Nanobody variants against a Bacillales radical SAM protein

Target, a radical SAM protein from Bacillales: MNHSCFVYDERLDIHVPLLERPFEEYALEERLSMIEVWEDIRGRIPSKVMVLERAIERMLREMNEESDFERSCRINGEIAELASRINDLHIWYRTTQDESSVKGHM

Starting nanobody (numbered sequentially, not by an antibody scheme): EVQLVESGGGLVQPGGSLTLSCAASGFTFSTQLMAWYRQAPGKKRELVAYIYGGGFAGYMKSVKGRFTISRDNAKNSVYLQMNSLRAEDTAVYYCAAIEMYALFSRWGQGTLVTVSS

Here is the predicted structure of the unmutated complex.
């Protein structure tokens, strides 16, 4: 079932919850469905992080063997981009409804 | 208290350009996922663009290539540069802070953009 409040993030290669309204304003059935969809997406994040980590490892080896300064700088910039994706994926992975419903305040 | 204040809306001709601004306060801005939403008369509010704390951005298909979201963490501000405006871009535009752990957004009061000949 597709939810209009999940948006595909091409950079992270996952759908993320970008809600049109505060979560509490949705009907109960909608909220439960959104949680199920999100938990399924969230469960795939560790695998995506591992792919990026392996890519960074390969690029570090390439950079260490690179004799051209400008190419080495480009590889380093690409590594930094992948690291920023991993950071954002970790932040999303920690996003759960349990902690938000305890807090409840906006 | 969290505050989001939009500005820069107005009347513009089709094909024209406009820059929206959003000043934020009351939270740690530099790490906050920020977004622009819009609501046309009689329509549901829809996501337009979003930007992570590190500056990476995403866009809805209908605005990709025409709109650019950006942020200035030193000024606690987020911007929406709108180019090649069309009549269907007419809407109230809202700045939002996306509360990731709560799946919740805080909105400003909105700024009206009217695209008409």
């Amino acid at each position: 079932m597709n939810h209009s409040c999940f948006v595909y993030d091409e950079r992270l290669d996952i759908h993320v919850p970008l809600l049109e309204r505060p979560f509490e304003e949705y009907a109960l059935e909608e909220r439960l469905s959104m949680i199920e969809v999100w938990e399924d997406i969230r469960g795939r994040i560790p695998s995506k992080v591992m792919v990026l980590e392996r890519a960074i490892e390969r690029m570090l080896r390439e950079m260490n063997e690179e004799s051209d300064f400008e190419r080495s700088c480009r590889i380093n910039g690409e590594i930094a981009e992948l690291a920023s994706r991993i950071n954002d994926l970790h932040i999303w992975y920690r996003t759960t409804q349990d902690e938000s419903s305890v807090k409840g305040h906006m | 208290e969290v505050q989001l204040v939009e500005s820069g809306g107005g009347l513009v001709q089709p094909g024209g350009s406009l820059t929206l601004s959003c000043a934020a306060s009351g939270f740690t801005f530099s790490t906050q996922l920020m977004a622009w939403y819009r609501q046309a008369p009689g329509k549901k509010r829809e996501l337009v663009a979003y930007i992570y704390g590190g500056g990476f951005a995403g866009y809805m298909k209908s605005v990709k290539g025409r709109f650019t979201i950006s942020r200035d963490n030193a000024k606690n501000s987020v911007y929406l540069q709108m180019n090649s405006l069309r009549a269907e871009d007419t809407a109230v535009y809202y700045c939002a802070a996306i509360e990731m752990y709560a799946l919740f957004s805080r909105w400003g009061q909105g700024t009206l953009v009217t695209v008409s000949s």

Nothing here was measured experimentally; all structures and binding effects were computational predictions.

Trial 1. The starting nanobody, the first baseline, received Y52→N and F56→Y in CDR2 and L103→W in CDR3. Y52 had hydrogen-bonded to target D9 and W92, F56 had touched target R11, E81 and S84, and L103 had rested against target P17, L19 and F23. The substitutions were predicted to be strongly unfavorable for binding. No reliable binding geometry emerged, and their effects could not be separated.

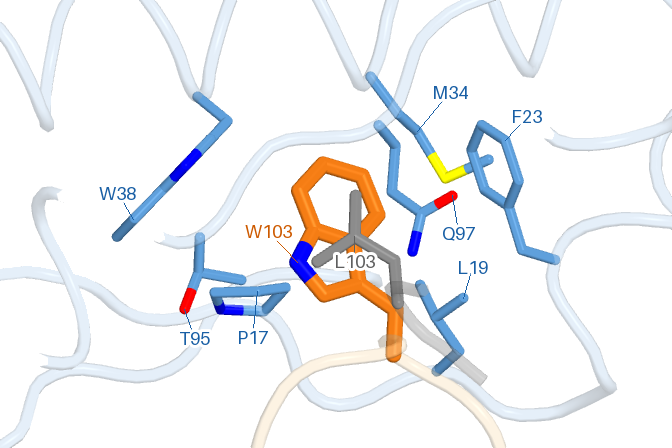
L103→W near target P17, L19 and F23, with the old side chain gray, the new one orange and target residues blue. The close-ups each come from a single predicted structure, whose polar contacts are dashed; the text counts only contacts that most of the models share.

Trial 2. Y50→F in CDR2 was paired with F56→Y. Y50 had hydrogen-bonded to target D9 and lain against target L18. Under this pair, predicted affinity went down. The new contacts were uncertain, but phenylalanine lacks the hydroxyl that bonded to D9, a plausible cost.

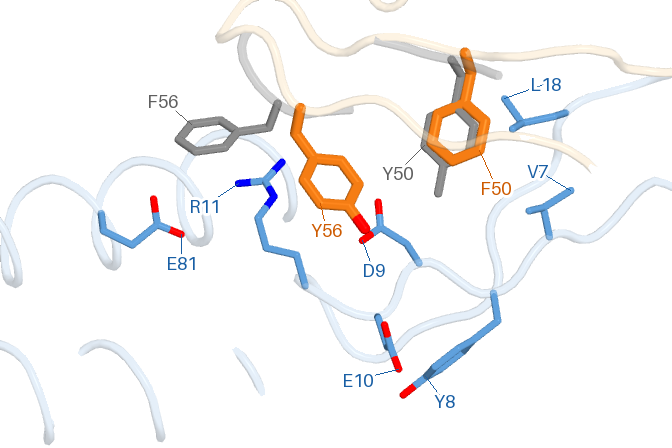
Y50→F and F56→Y near target D9, R11 and L18.

Trial 3. Y52→T replaced a ring lying against target D88 and W92, and F104→Y altered one touching target P22. The computed consequence was greatly weakened binding. The nanobody could not be placed reliably; threonine was probably too short to bridge target D9 and W92.

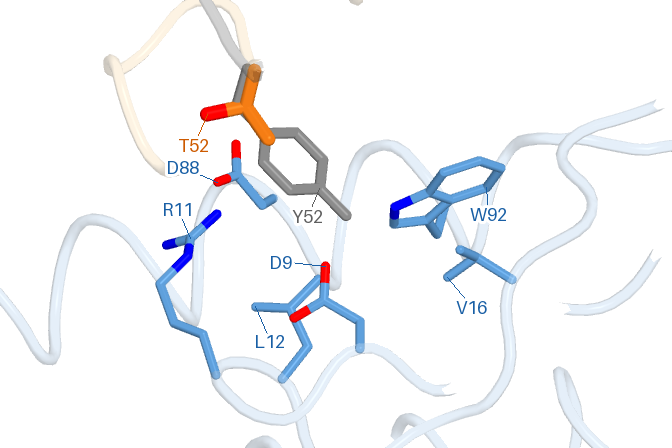
Y52→T near target D9, D88 and W92, with the designs superimposed.

Trial 4. E99→Q removed a negative charge from a CDR3 position with no persistent target contact. The nanobody bearing it was predicted to stick better than the baseline, and took its place. Q99 made no lasting contact either, but the binding geometry shifted: nanobody Y37, Y52 and M100 gained contacts with target E20, L12 and P17, respectively. Nanobody L47 left target V7, M100 left target I91, and K64 lost its salt bridge to target E10. The benefit may have been indirect, perhaps reduced repulsion from an acidic target surface.

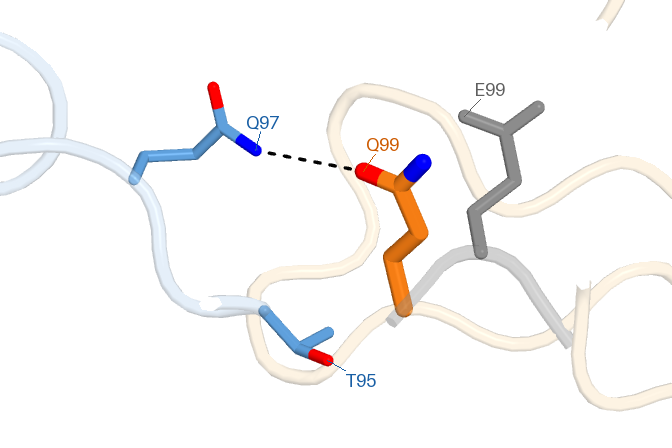
E99→Q near target T95 and Q97.

Trial 5. The baseline, now carrying Q99, received Y52→V, Q99→L and A102→N. Only Y52 had consistently touched the target, at D9, L12, D88 and W92. The set was modelled as highly unfavorable for binding. No dependable complex resulted; valine's inability to make Y52's hydrogen bonds was a likely contributor.

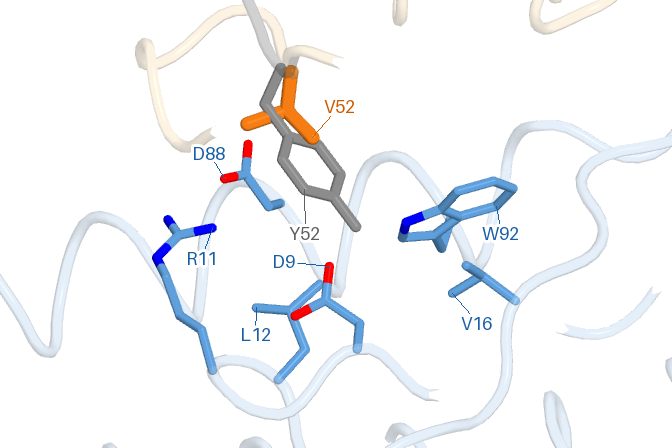
Y52→V near target D9, L12 and W92, with the designs superimposed.

Trial 6. Y50→F and I98→V changed two residues that had leaned on target L18. Under these substitutions, expected affinity fell sharply. The new arrangement was unclear, but losing the hydroxyl directed at target D9 while trimming the hydrophobic cover on L18 may have loosened that patch.

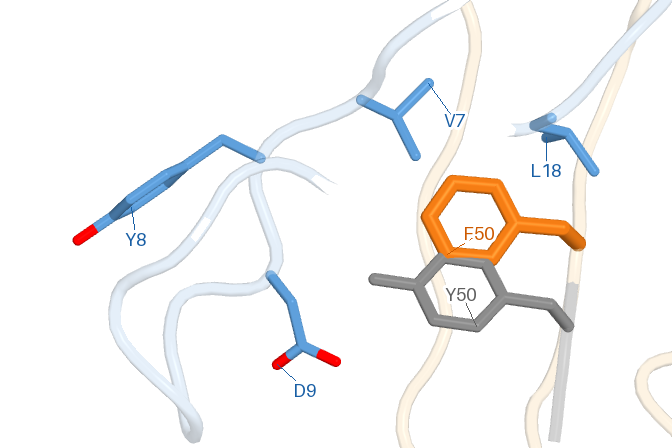
Y50→F near target V7, D9 and L18.

Trial 7. CDR3 received Y101→I, S105→D and R106→Y. Y101 had contacted target F23, I35, W38 and T96, while the others had no regular partners. The predicted consequence was much weaker binding. New contacts could not be assigned; lost aromatic packing or the loop's more negative charge could have been responsible.

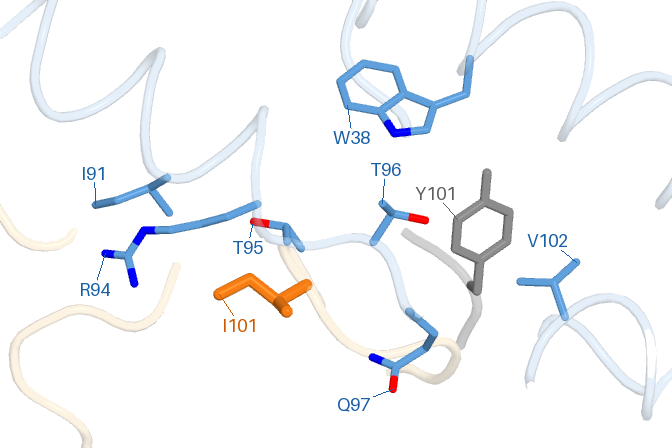
Y101→I near target W38, I91 and T96, with the designs superimposed.

Trial 8. Y52→R and F56→Y were combined with M100→V. Y52 had bridged target D9 and W92, F56 had touched target R11 and S84, and M100 had reached target P17, M34 and W38. This nanobody was predicted to stick far worse than the baseline. Its placement was uncertain; flexible, charged arginine probably replaced the tyrosine ring poorly, and valine lacks methionine's reach.

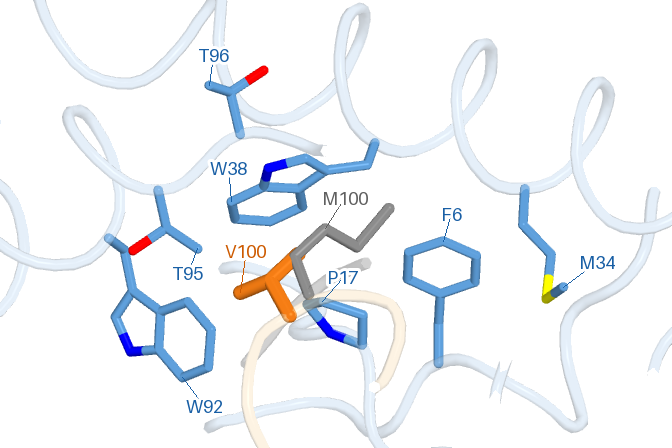
M100→V near target P17, M34 and W38.

Trial 9. Y50→F, Y52→R and F56→D changed both tyrosines bonded to target D9 and the ring beside target R11. The combination was computed to be very unfavorable for binding. No trustworthy geometry emerged, suggesting that possible charge pairs with D9 and R11 did not compensate for the original contacts.

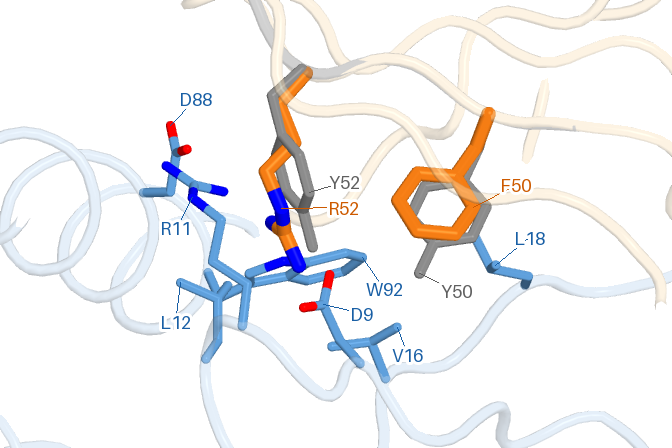
Y52→R and Y50→F near target D9, L18 and W92, with the designs superimposed.

Trial 10. Y50→D, Y52→K and Y101→N removed rings that had lain against target L18, W92 and W38, respectively. Under these substitutions, predicted affinity dropped steeply. The interface was unresolved, but aspartate may have repelled target D9, and these polar side chains would offer less hydrophobic packing.

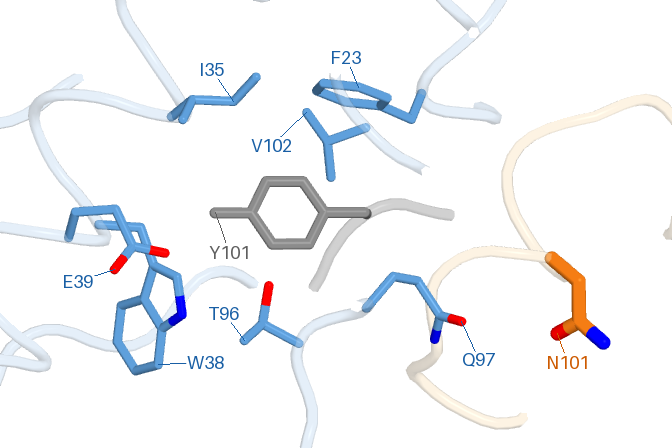
Y101→N near target F23, I35 and W38, with the designs superimposed.

Trial 11. Y52→N alone replaced the bridge between target D9 and W92. The modelled consequence was severely weakened binding. Although new contacts were undefined, the loss was traceable to this position. Asparagine can form hydrogen bonds, but probably lacked the necessary length and flat packing surface.

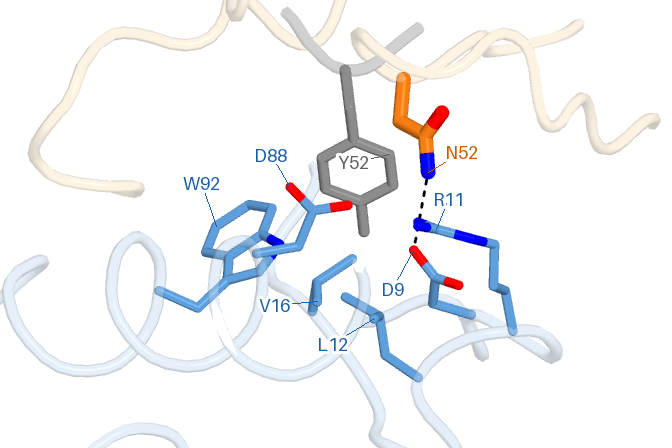
Y52→N near target D9, D88 and W92.

Trial 12. Y52→I accompanied F104→L. Y52's partners had included target L12 and W92, whereas F104 had no stable contact in this baseline. The nanobody bearing both was expected to stick much worse than the baseline. It found no convincing position, suggesting that hydrophobicity alone was insufficient at 52, though F104→L may have contributed.

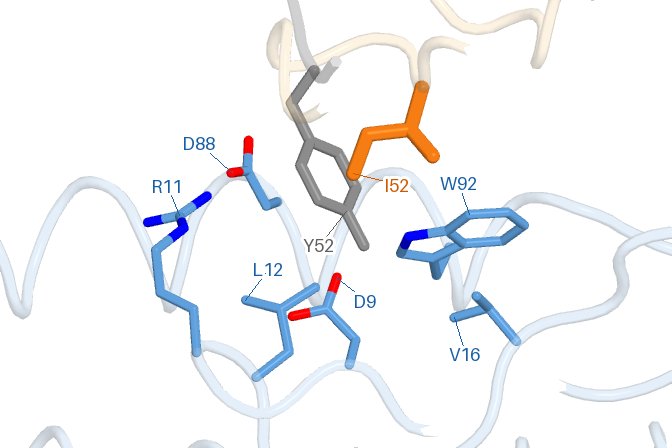
Y52→I near target D9, L12 and W92.

Trial 13. Y50→D and Y52→F removed both hydroxyls that had bonded to target D9. The pair was predicted to be strongly unfavorable for binding. Contacts could not be established. A ring at 52 apparently could not offset the missing hydrogen bonds and an acid placed beside D9.

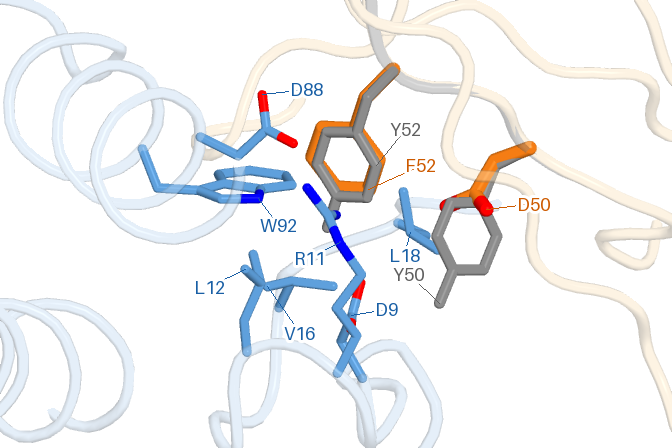
Y52→F and Y50→D near target D9, L18 and W92, with the designs superimposed.

Trial 14. Y52→Q alone put a flexible amide where the ring had met target D9, L12, D88 and W92. Under it, computed affinity went far down. The complex was poorly defined. Glutamine's extra length over asparagine brought no rescue, consistent with a need for tyrosine's shape.

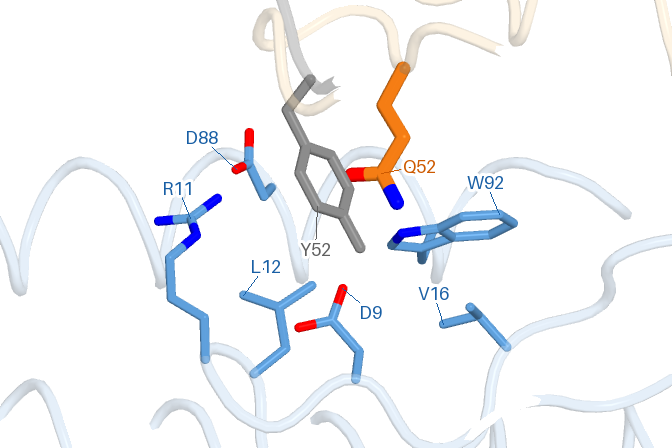
Y52→Q near target D9, L12, D88 and W92.

Trial 15. Y50→F and Y52→R changed the hydrogen-bond partners of target D9, leaving nanobody F56 intact. The predicted consequence was greatly weakened binding. No reliable interface formed, so this pair could account for the loss in trial 9 without F56→D.

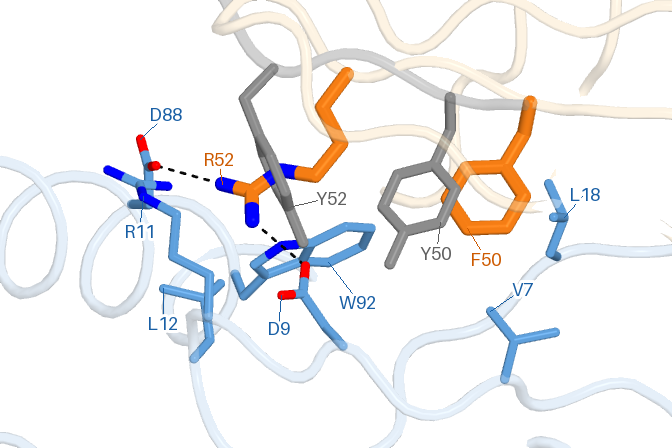
Y52→R and Y50→F near target D9, D88 and W92.

Trial 16. F56→L and Y101→K replaced one ring beside target R11 and S84 and another against target F23, I35, W38 and T96. This nanobody was modelled as sticking far worse than the baseline. Its contacts were uncertain; lysine's charge may have suited that largely hydrophobic patch poorly, but neither substitution was tested alone.

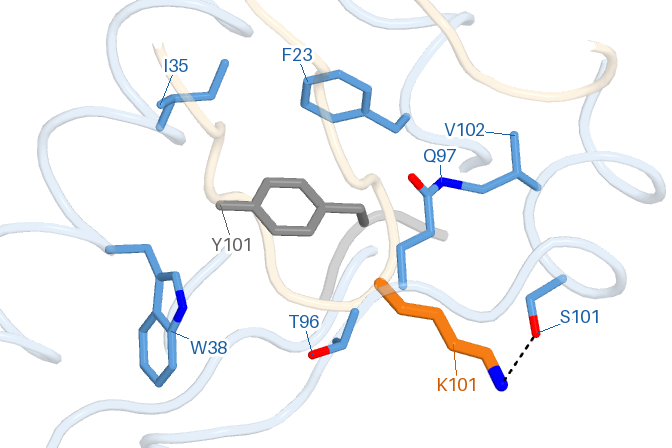
Y101→K near target F23, I35 and W38.

Trial 17. F56→N and Y101→G replaced those same rings, while A102→T changed a residue without a consistent partner. The set was predicted to be strongly favorable for binding and entered the baseline. N56 kept the contact with target R11 but not S84. G101 only grazed target W38, I91, W92, R94 and T95, and T102 brushed target P17. The nanobody shifted: its M100 moved from target P17 and W38 to I91 and W92, and its L47 regained target V7. Glycine may have let CDR3 settle in a way that larger residues prevented, although no single substitution could be credited.

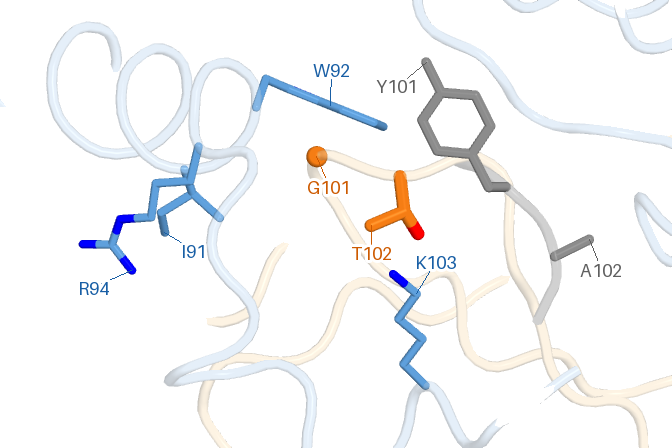
Y101→G and A102→T near target I91, W92 and R94, with the designs superimposed.

Trial 18. T28→H in CDR1 and G58→A in CDR2 changed positions with no sustained target contact. Under this pair, predicted affinity went up, and both were kept. Neither new residue engaged the target steadily, so direct contacts did not explain the gain.

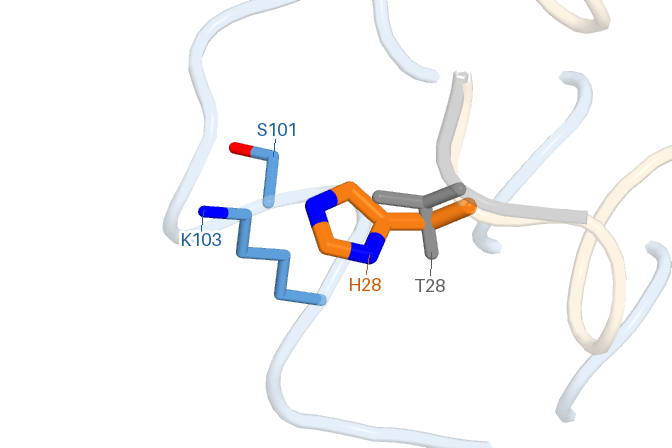
T28→H with target S101 and K103.

The best design came from trial 18 and carried T28→H, F56→N, G58→A, E99→Q, Y101→G and A102→T. Its interface was modelled with confidence, and it was predicted to bind far better than the starting nanobody.

Final sequence: EVQLVESGGGLVQPGGSLTLSCAASGFHFSTQLMAWYRQAPGKKRELVAYIYGGGNAAYMKSVKGRFTISRDNAKNSVYLQMNSLRAEDTAVYYCAAIQMGTLFSRWGQGTLVTVSS

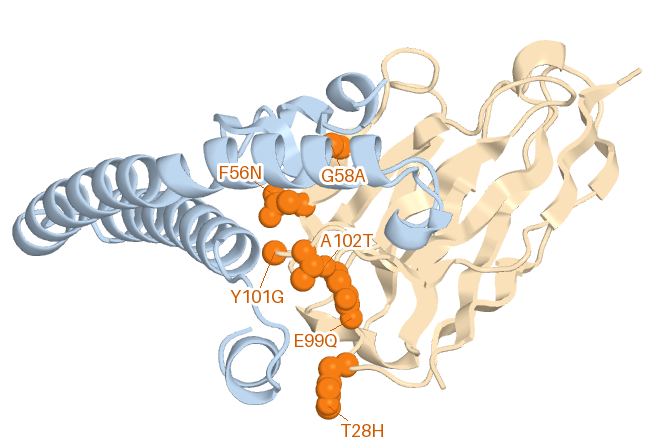
The final complex, with the target pale blue, the nanobody pale orange and side chains that differ from the start as orange spheres.

The predictions favored tyrosines at nanobody positions 50 and 52, both hydrogen-bonding to target D9, with Y50 against target L18 and Y52 also bonded to target W92. The evidence was firmest at 52, since 50 was never changed alone. Hydrophobic side chains supplied much of the remaining interface: L33 on target W92, M100 on target I91 and W92, L47 and I98 on target L18, and L103 among target P17, L19, F23, M34, I35 and W38. Nanobody Y37 bonded to the target backbone at L18 and L19, while the aromatic F104 and W107 covered target E20 to E24.

Around this core, the predictions favored neutral glutamine over glutamate at 99, N56 with G101 and T102 as a set, and H28 with A58 as a pair. They disfavored every variant that replaced Y50 or Y52, even with phenylalanine, and the combinations that put isoleucine, asparagine or lysine at 101.